# Refining a nanobody against a DUF2170 domain-containing protein

A histidine projecting from a helix marked the site where a nanobody was modelled against its target, a DUF2170 domain-containing protein from Rhodanobacteraceae. Around it lay aliphatic side chains and a loop leading into a strand.

Target sequence: MTNRKAPSAGAARQKAFRERMSGLGMTIPRIYMTEDEQAMVREFLRHARGEHTEQLLAGMDFASVHEKWSAPRLCEALAAHAGTHGELREVRLEGLPPAIGLSLARYGKLPARLTVGDEEIFATTVLCTKGAVKSAARFNEACLRLGPTLPLSNVGLVGDDYILFGQLSAHAPLANIVEELDVLGRNAVRAHEELAALIR

Starting nanobody, numbered sequentially along the chain, as is the target: EVQLVESGGGLVQPGGSLTLSCAASGSSSRPFYMAWYRQAPGKKRELVAGIFLLGSTSYADSVKGRFTISRDNAKNSVYLQMNSLRAEDTAVYYCAVDYIDEPGKLHWGQGTLVTVSS

This is the structural model for those sequences.
């Protein structure tokens, strides 16, 4: 127990806290961060440690870090990403209800579409139409066998279109959404290779 | 070495038709994506139409309804049927191919001239 010259109640609590932290092997890392990053980390640590939950809810925009995407918000974010990175092109809002259209530049400008539901983001690209396949039965079986081998993607049939699709939480960070689009593109190339013998 | 041999260009009157052809050879991989681009004098090269290995297509807005892209996978060939040609379609047309084993790396043909003039 630290002995002190009549310190205030606040000073005594802080000293006791520092002694507990040192006893647990905790240190203060030296990391350069922006002010926004520092604010987020401080609030996260306060929440994780159970400190002043009322203050956390009142003073922290924690919801914006985990906030559900809307199609317009996600479209703006992806368009901004495309302005500084080359893998996404032609990012635009389209349709009613709105969805996000774009092309995957690294994969032959492959068209892709994102829809934002209540809990999920659904990323799709069209592989072919039913009219393009030799035998629906053989093609459907090949798709079912292929699906489990595709990381983070699967094959489906919507109307007359065979699609490749992936799903993410509607709360996923932008970086995860961008990565999913690249995964979708890589899986599309593989799906084309695996299924080519089964089209007319 | 990848080779793209284009043919079918020429002089045609407005409203006329042409078919462009391109055969890809020299790779053990398959063309994933085949496309036609065009470049008019003083303008940048632009995508006209593209087609994927499983047959899905895309078109520039300016050619929709007039041009049709198709491919023959056994011959590694792509075709562009151009109908209702207009003076603004005058350009050098280039075949482009993106192979399965090197996605994102386009190979280009030497181009074939299409002139639409009365």
């Amino acid at each position: 127990m630290t002995n002190r010259k009549a310190p205030s109640a606040g000073a005594a609590r802080q000293k006791a806290f520092r002694e507990r932290m040192s006893g647990l092997g905790m240190t203060i890392p030296r990391i350069y961060m922006t002010e926004d990053e520092q604010a987020m980390v401080r609030e996260f640590l306060r929440h994780a440690r159970g400190e002043h939950t009322e203050q956390l809810l009142a003073g922290m925009d924690f919801a914006s870090v985990h906030e559900k995407w809307s199609a317009p918000r996600l479209c703006e974010a992806l368009a901004a990403h495309a302005g500084t990175h080359g893998e996404l092109r032609e990012v635009r809002l389209e349709g009613l209800p709105p969805a996000i259209g774009l092309s995957l530049a690294r994969y032959g400008k492959l068209p892709a579409r994102l829809t934002v539901g209540d809990e999920e983001i659904f990323a799709t690209t069209v592989l072919c139409t039913k009219g393009a396949v030799k035998s629906a039965a053989r093609f459907n079986e090949a798709c079912l066998r292929l699906g489990p081998t595709l990381p983070l993607s699967n094959v489906g049939l919507v109307g007359d279109d065979y699609i490749l699709f992936g799903q993410l939480s509607a709360h996923a960070p932008l970086a995860n959404i961008v990565e999913e689009l690249d995964v979708l593109g890589r899986n599309a190339v593989r799906a084309h290779e695996e299924l080519a013998a089964l089209i007319r | 070495e990848v080779q793209l041999v284009e043919s079918g260009g020429g002089l045609v009157q407005p409203g006329g038709s042409l078919t462009l052809s391109c055969a890809a050879s020299g790779s053990s991989s398959r063309p994933f994506y085949m496309a036609w681009y065009r470049q008019a004098p003083g303008k940048k090269r632009e995508l006209v139409a593209g087609i994927f290995l499983l047959g899905s297509t895309s078109y520039a807005d300016s050619v929709k309804g007039r041009f049709t892209i198709s491919r023959d996978n056994a011959k590694n060939s792509v075709y562009l049927q151009m109908n209702s040609l207009r003076a603004e379609d005058t350009a050098v047309y280039y075949c482009a191919v993106d192979y399965i084993d090197e996605p994102g790396k386009l190979h280009w043909g030497q181009g074939t001239l299409v002139t639409v003039s009365s």

At the start, binder residues F32 in CDR1 and F52, L53 and L54 in CDR2 surrounded this histidine, H192, while CDR3 reached the target's helix and loop. All structures and binding changes were computed, not measured. Each mutant was built on and compared with the baseline, the best design up to that point.

## F52N+I100P

Predicted binding under F52N+I100P was severely impaired. Binder F52 had rested against target G108, L110, P111 and H192, and I100, in CDR3, against target V189 and E193. The mutant could not be placed reliably. Losing the ring or constraining the loop with proline could each have been responsible.

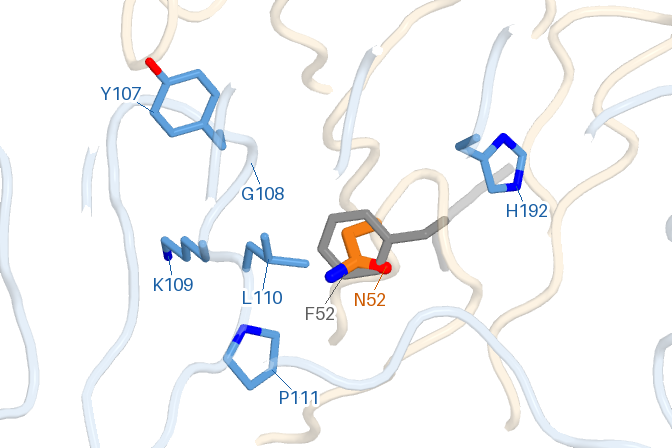
F52N near target L110, P111 and H192, with the old side chain gray, the new one orange and target residues blue. Only one of the repeated predictions is pictured each time, with dashes for its possible hydrogen bonds; the text follows the consensus of the predictions, so the two can differ.

## I100F

With I100F, the binder was predicted to hold the target far less firmly. The fit against target V189 and E193 gave way to an uncertain arrangement. Both side chains are hydrophobic, so size or shape probably mattered here.

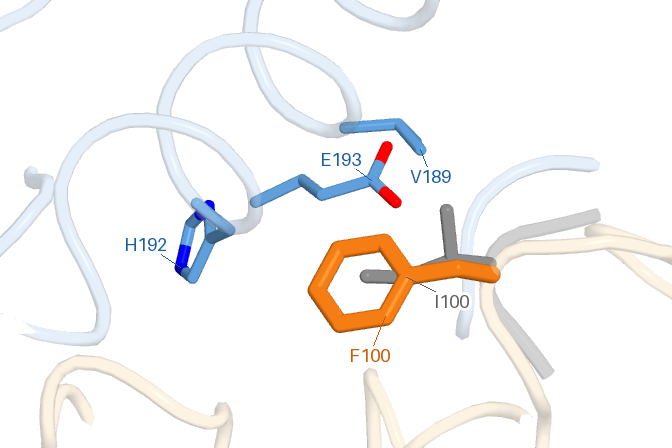
I100F beside target V189, H192 and E193.

## D98E+G104Y

When D98E+G104Y was tried in CDR3, modelled binding dropped. Binder D98 had only grazed the target loop, whereas E98 met Y107 and hydrogen-bonded to the G108 backbone. Binder Y104 lay against target R106 and Y107 and hydrogen-bonded to the latter. However, the glycine's backbone hydrogen bond to target R106 vanished, as did binder P103's contact with target Y107. These losses may have outweighed the gains.

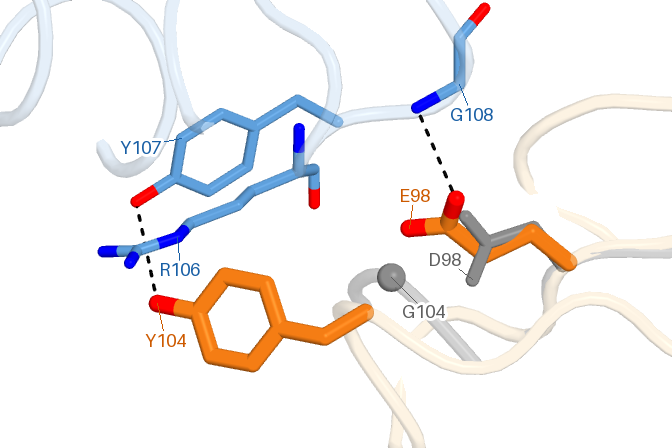
D98E+G104Y beside target R106, Y107 and G108.

## L53N+L54Q

Once L53N+L54Q was introduced, the binder was expected to bind far more loosely. Binder L53 had touched target H192 and A196, while L54 had nestled among target L127, H192, L195, A196 and I199. No dependable complex emerged, plausibly because polar amides suit such a greasy patch poorly.

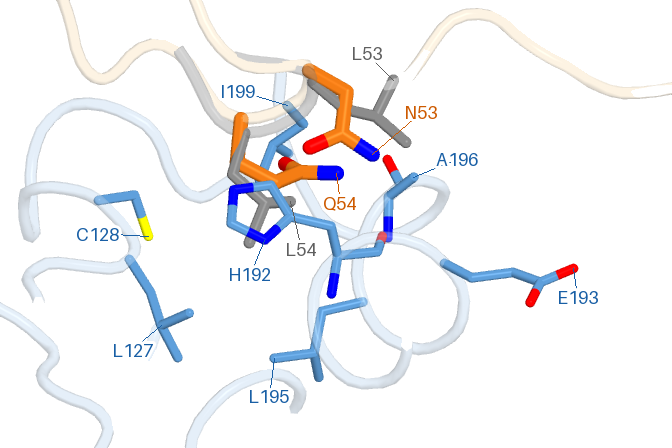
L53N+L54Q laid onto the baseline pose, near target L127, H192, A196 and I199.

## L106E

Predicted binding under L106E was improved. Binder L106, in CDR3, had made no lasting contact, but glutamate formed a salt bridge with target K109. Binder framework residue Y37 also gained a hydrogen bond to that lysine, and binder I100 and P103 reached target H192 and V189, respectively. Pairing opposite charges probably helped seat the loop. This mutant became the baseline.

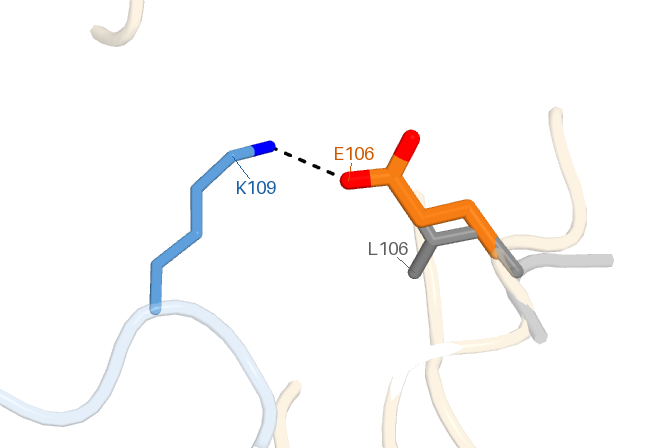
L106E beside target K109.

## F32S+D98G

With F32S+D98G, the binder held the target much less firmly in the model. In the baseline, binder F32 leaned on target V189 and H192, and binder D98 hydrogen-bonded to the backbone of target G108. The replacements removed both the ring and the carboxylate, and the mutant's position was uncertain. Either loss could have mattered.

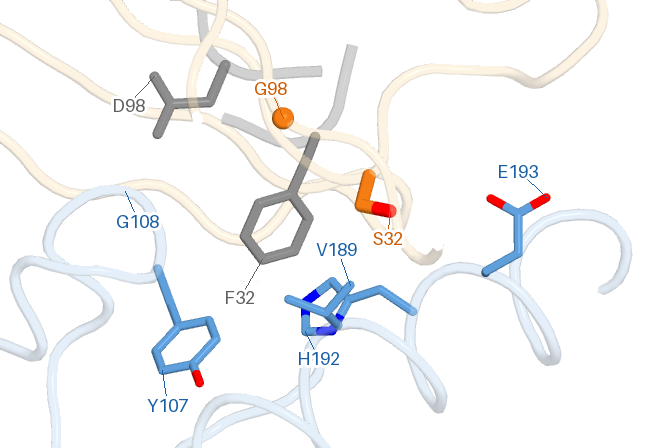
F32S+D98G near target G108, V189 and H192.

## R30E+F32P

When R30E+F32P was tried in CDR1, computed binding fell sharply. Binder R30 had merely brushed target A196, so losing the F32 ring beside target V189 and H192 seemed the likelier cause. With no credible complex, though, the charge reversal and proline's rigidity remained possible contributors.

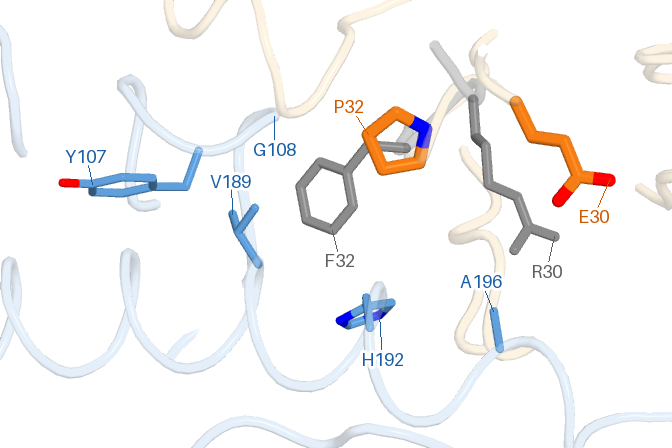
R30E+F32P laid onto the baseline pose, near target V189, H192 and A196.

## F32I

Once F32I was introduced, the binder was predicted to bind much more loosely. Isoleucine still touched target V189 and H192, and binder D98 gained packing against target G108, so the contacts did not explain the loss. A branched side chain may have fitted less well than a flat ring.

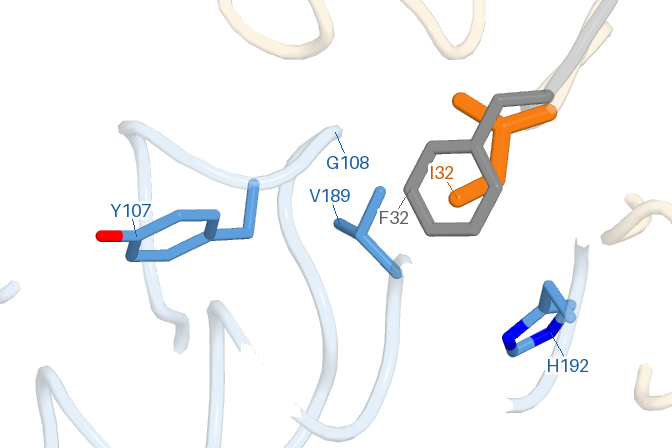
F32I beside target G108, V189 and H192.

## R30V+L54R

Modelled binding under R30V+L54R was greatly impaired, and no reliable arrangement was found. Binder R30 had been peripheral, but L54 had occupied the patch around target L127, L195 and I199. Burying a long, charged arginine there would probably be costly, although its effect was not isolated.

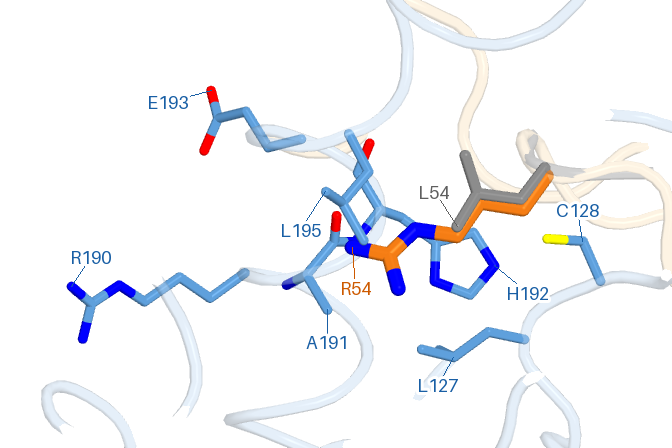
L54R laid onto the baseline pose, near target L127, H192 and L195.

## L54F

With L54F, the binder was expected to hold the target far less firmly. Phenylalanine kept the position hydrophobic, yet the mutant had no convincing placement. The space among target L127, H192, L195, A196 and I199 apparently suited leucine's shape better than a broad ring.

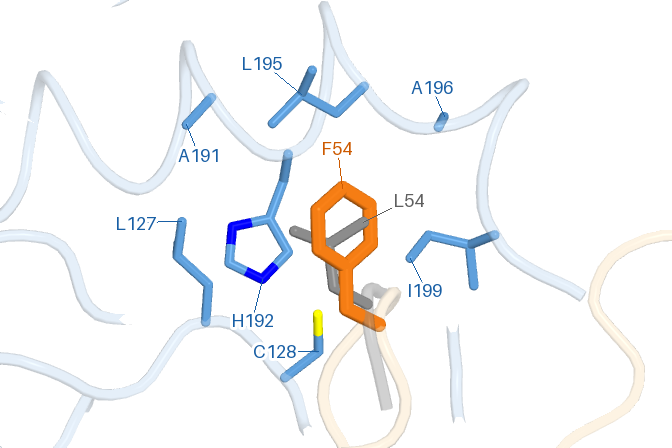
L54F among target L127, H192, L195 and I199.

## F32T

When F32T was tried, predicted binding dropped steeply, and the complex was poorly defined. Small, partly polar threonine presumably could not cover target V189 and H192 as phenylalanine had.

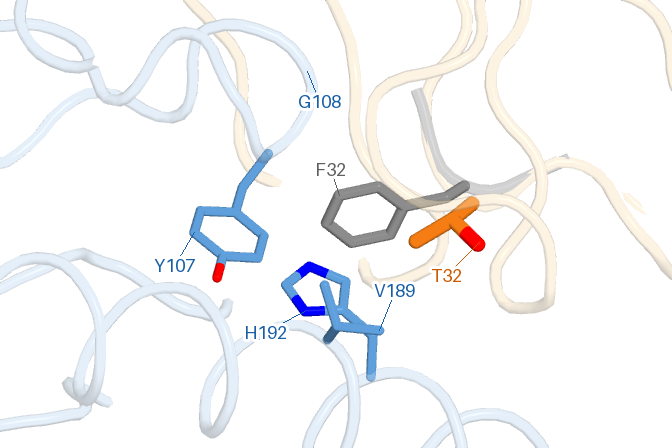
F32T beside target Y107, V189 and H192.

## F32H

Once F32H was introduced, the binder bound far more loosely in the model. Histidine retained a flat ring but gave no trustworthy fit against target V189 and H192. Phenylalanine's size and nonpolar character therefore seemed to matter as well as its shape.

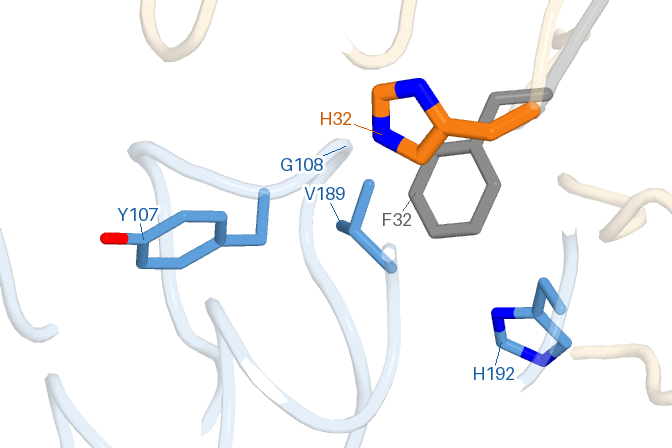
F32H near target G108, V189 and H192.

## F52N

Computed binding under F52N alone was severely impaired. Asparagine touched and hydrogen-bonded to target H192 but abandoned the ring's contacts with target G108, L110 and P111. Binder F32 picked up target G108, while binder I100 and P103 lost target H192 and V189, respectively. The new polar contact apparently could not repay the lost packing.

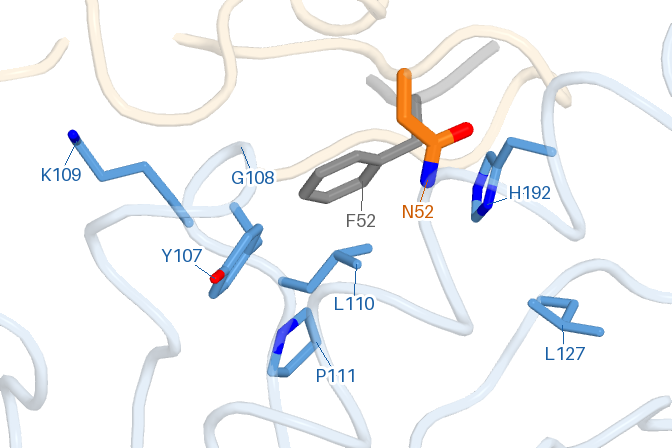
F52N among target G108, L110, P111 and H192.

## F52Y+S56Y

With F52Y+S56Y, the binder was predicted to hold the target more firmly. Binder Y52 kept a ring against target L110 and P111 and, now bearing a hydroxyl, hydrogen-bonded to the backbone of target G108, K109 and L110. Also in CDR2, S56 had scarcely reached target V126 and L127, whereas Y56 rested on V126. Binder F32 gained contact with target G108 and L110. Either tyrosine, or both, could have supplied the benefit, and both joined L106E in the baseline.

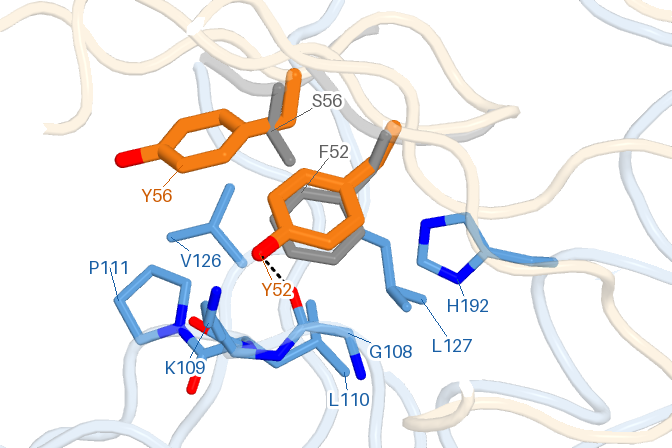
F52Y+S56Y near target G108, K109, L110, P111 and V126.

## Y52E+I100R

When Y52E+I100R was tried, modelled binding fell heavily, leaving the binder's position unresolved. Glutamate removed the ring lying against target L110 and P111, and arginine replaced a compact side chain touching target V189, H192 and E193. Any attraction between arginine and target E193 was seemingly too weak to offset these changes.

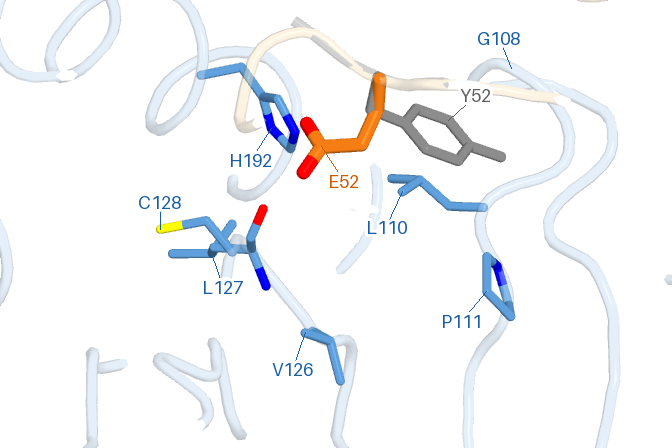
Y52E laid onto the baseline pose, near target G108, L110 and P111.

## L54F alongside Y52 and Y56

Once L54F was introduced into the updated baseline, the binder was again predicted to bind far more loosely. Leucine's fit among target L127, L195 and their neighbours gave way to an ill-defined complex. The nearby binder tyrosines did not rescue the replacement, reinforcing the inference of a shape constraint.

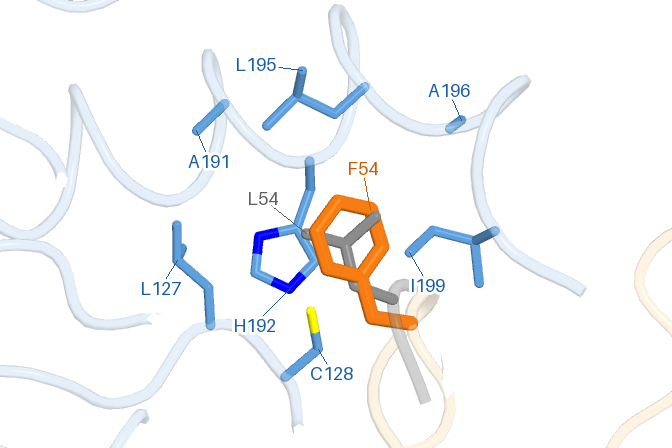
L54F beside target L127, L195, A196 and I199.

## F32L+Y33L

Predicted binding under F32L+Y33L was impaired. Binder F32 had spanned target G108, L110, V189 and H192, of which leucine kept only H192. Binder position 33 skimmed target G108 both before and after, and binder D98 gained packing against that glycine. Reduced coverage at position 32 was the likelier cause, though the replacements were not separated.

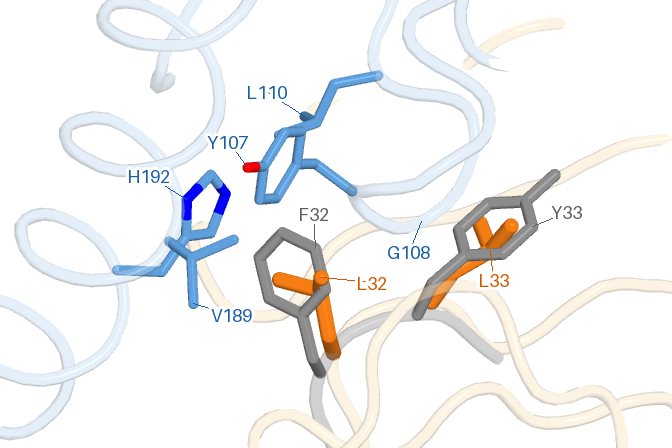
F32L+Y33L near target G108, L110, V189 and H192.

## F52Y+S56Y+L106E

The best design carried F52Y+S56Y+L106E. It had a confidently modelled interface and was predicted to bind far better than the starting nanobody.

Final sequence: EVQLVESGGGLVQPGGSLTLSCAASGSSSRPFYMAWYRQAPGKKRELVAGIYLLGYTSYADSVKGRFTISRDNAKNSVYLQMNSLRAEDTAVYYCAVDYIDEPGKEHWGQGTLVTVSS

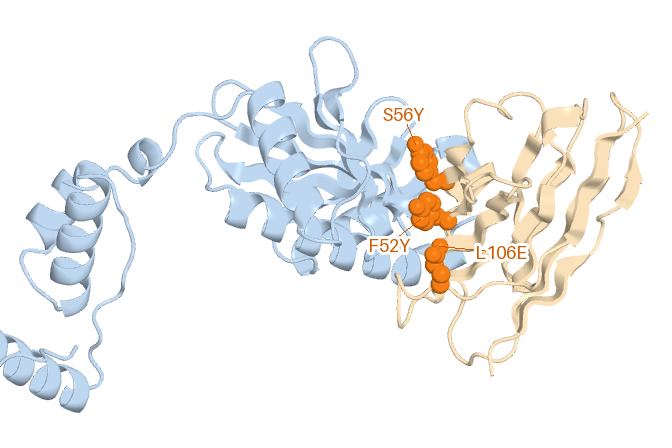
The final complex, with the target pale blue, the binder pale orange and the F52Y+S56Y+L106E side chains as orange spheres.

The predictions favored closely fitted hydrophobic side chains around target H192: phenylalanine at binder position 32, leucine at 54 and isoleucine at 100. Binder L53 shared this surface but was never changed alone. Beside this core, they favored glutamate at binder position 106, which joined binder Y37 in holding target K109. They also favored the pair of tyrosines at binder positions 52 and 56, the former combining ring packing with hydrogen bonds to the target backbone and the latter covering target V126.

The changes to avoid, by these predictions, were small polar, charged or proline residues in the core, and hydrophobic replacements of a different shape, such as F32I, L54F and I100F. New polar contacts accompanied better predicted binding when the existing packing was largely kept.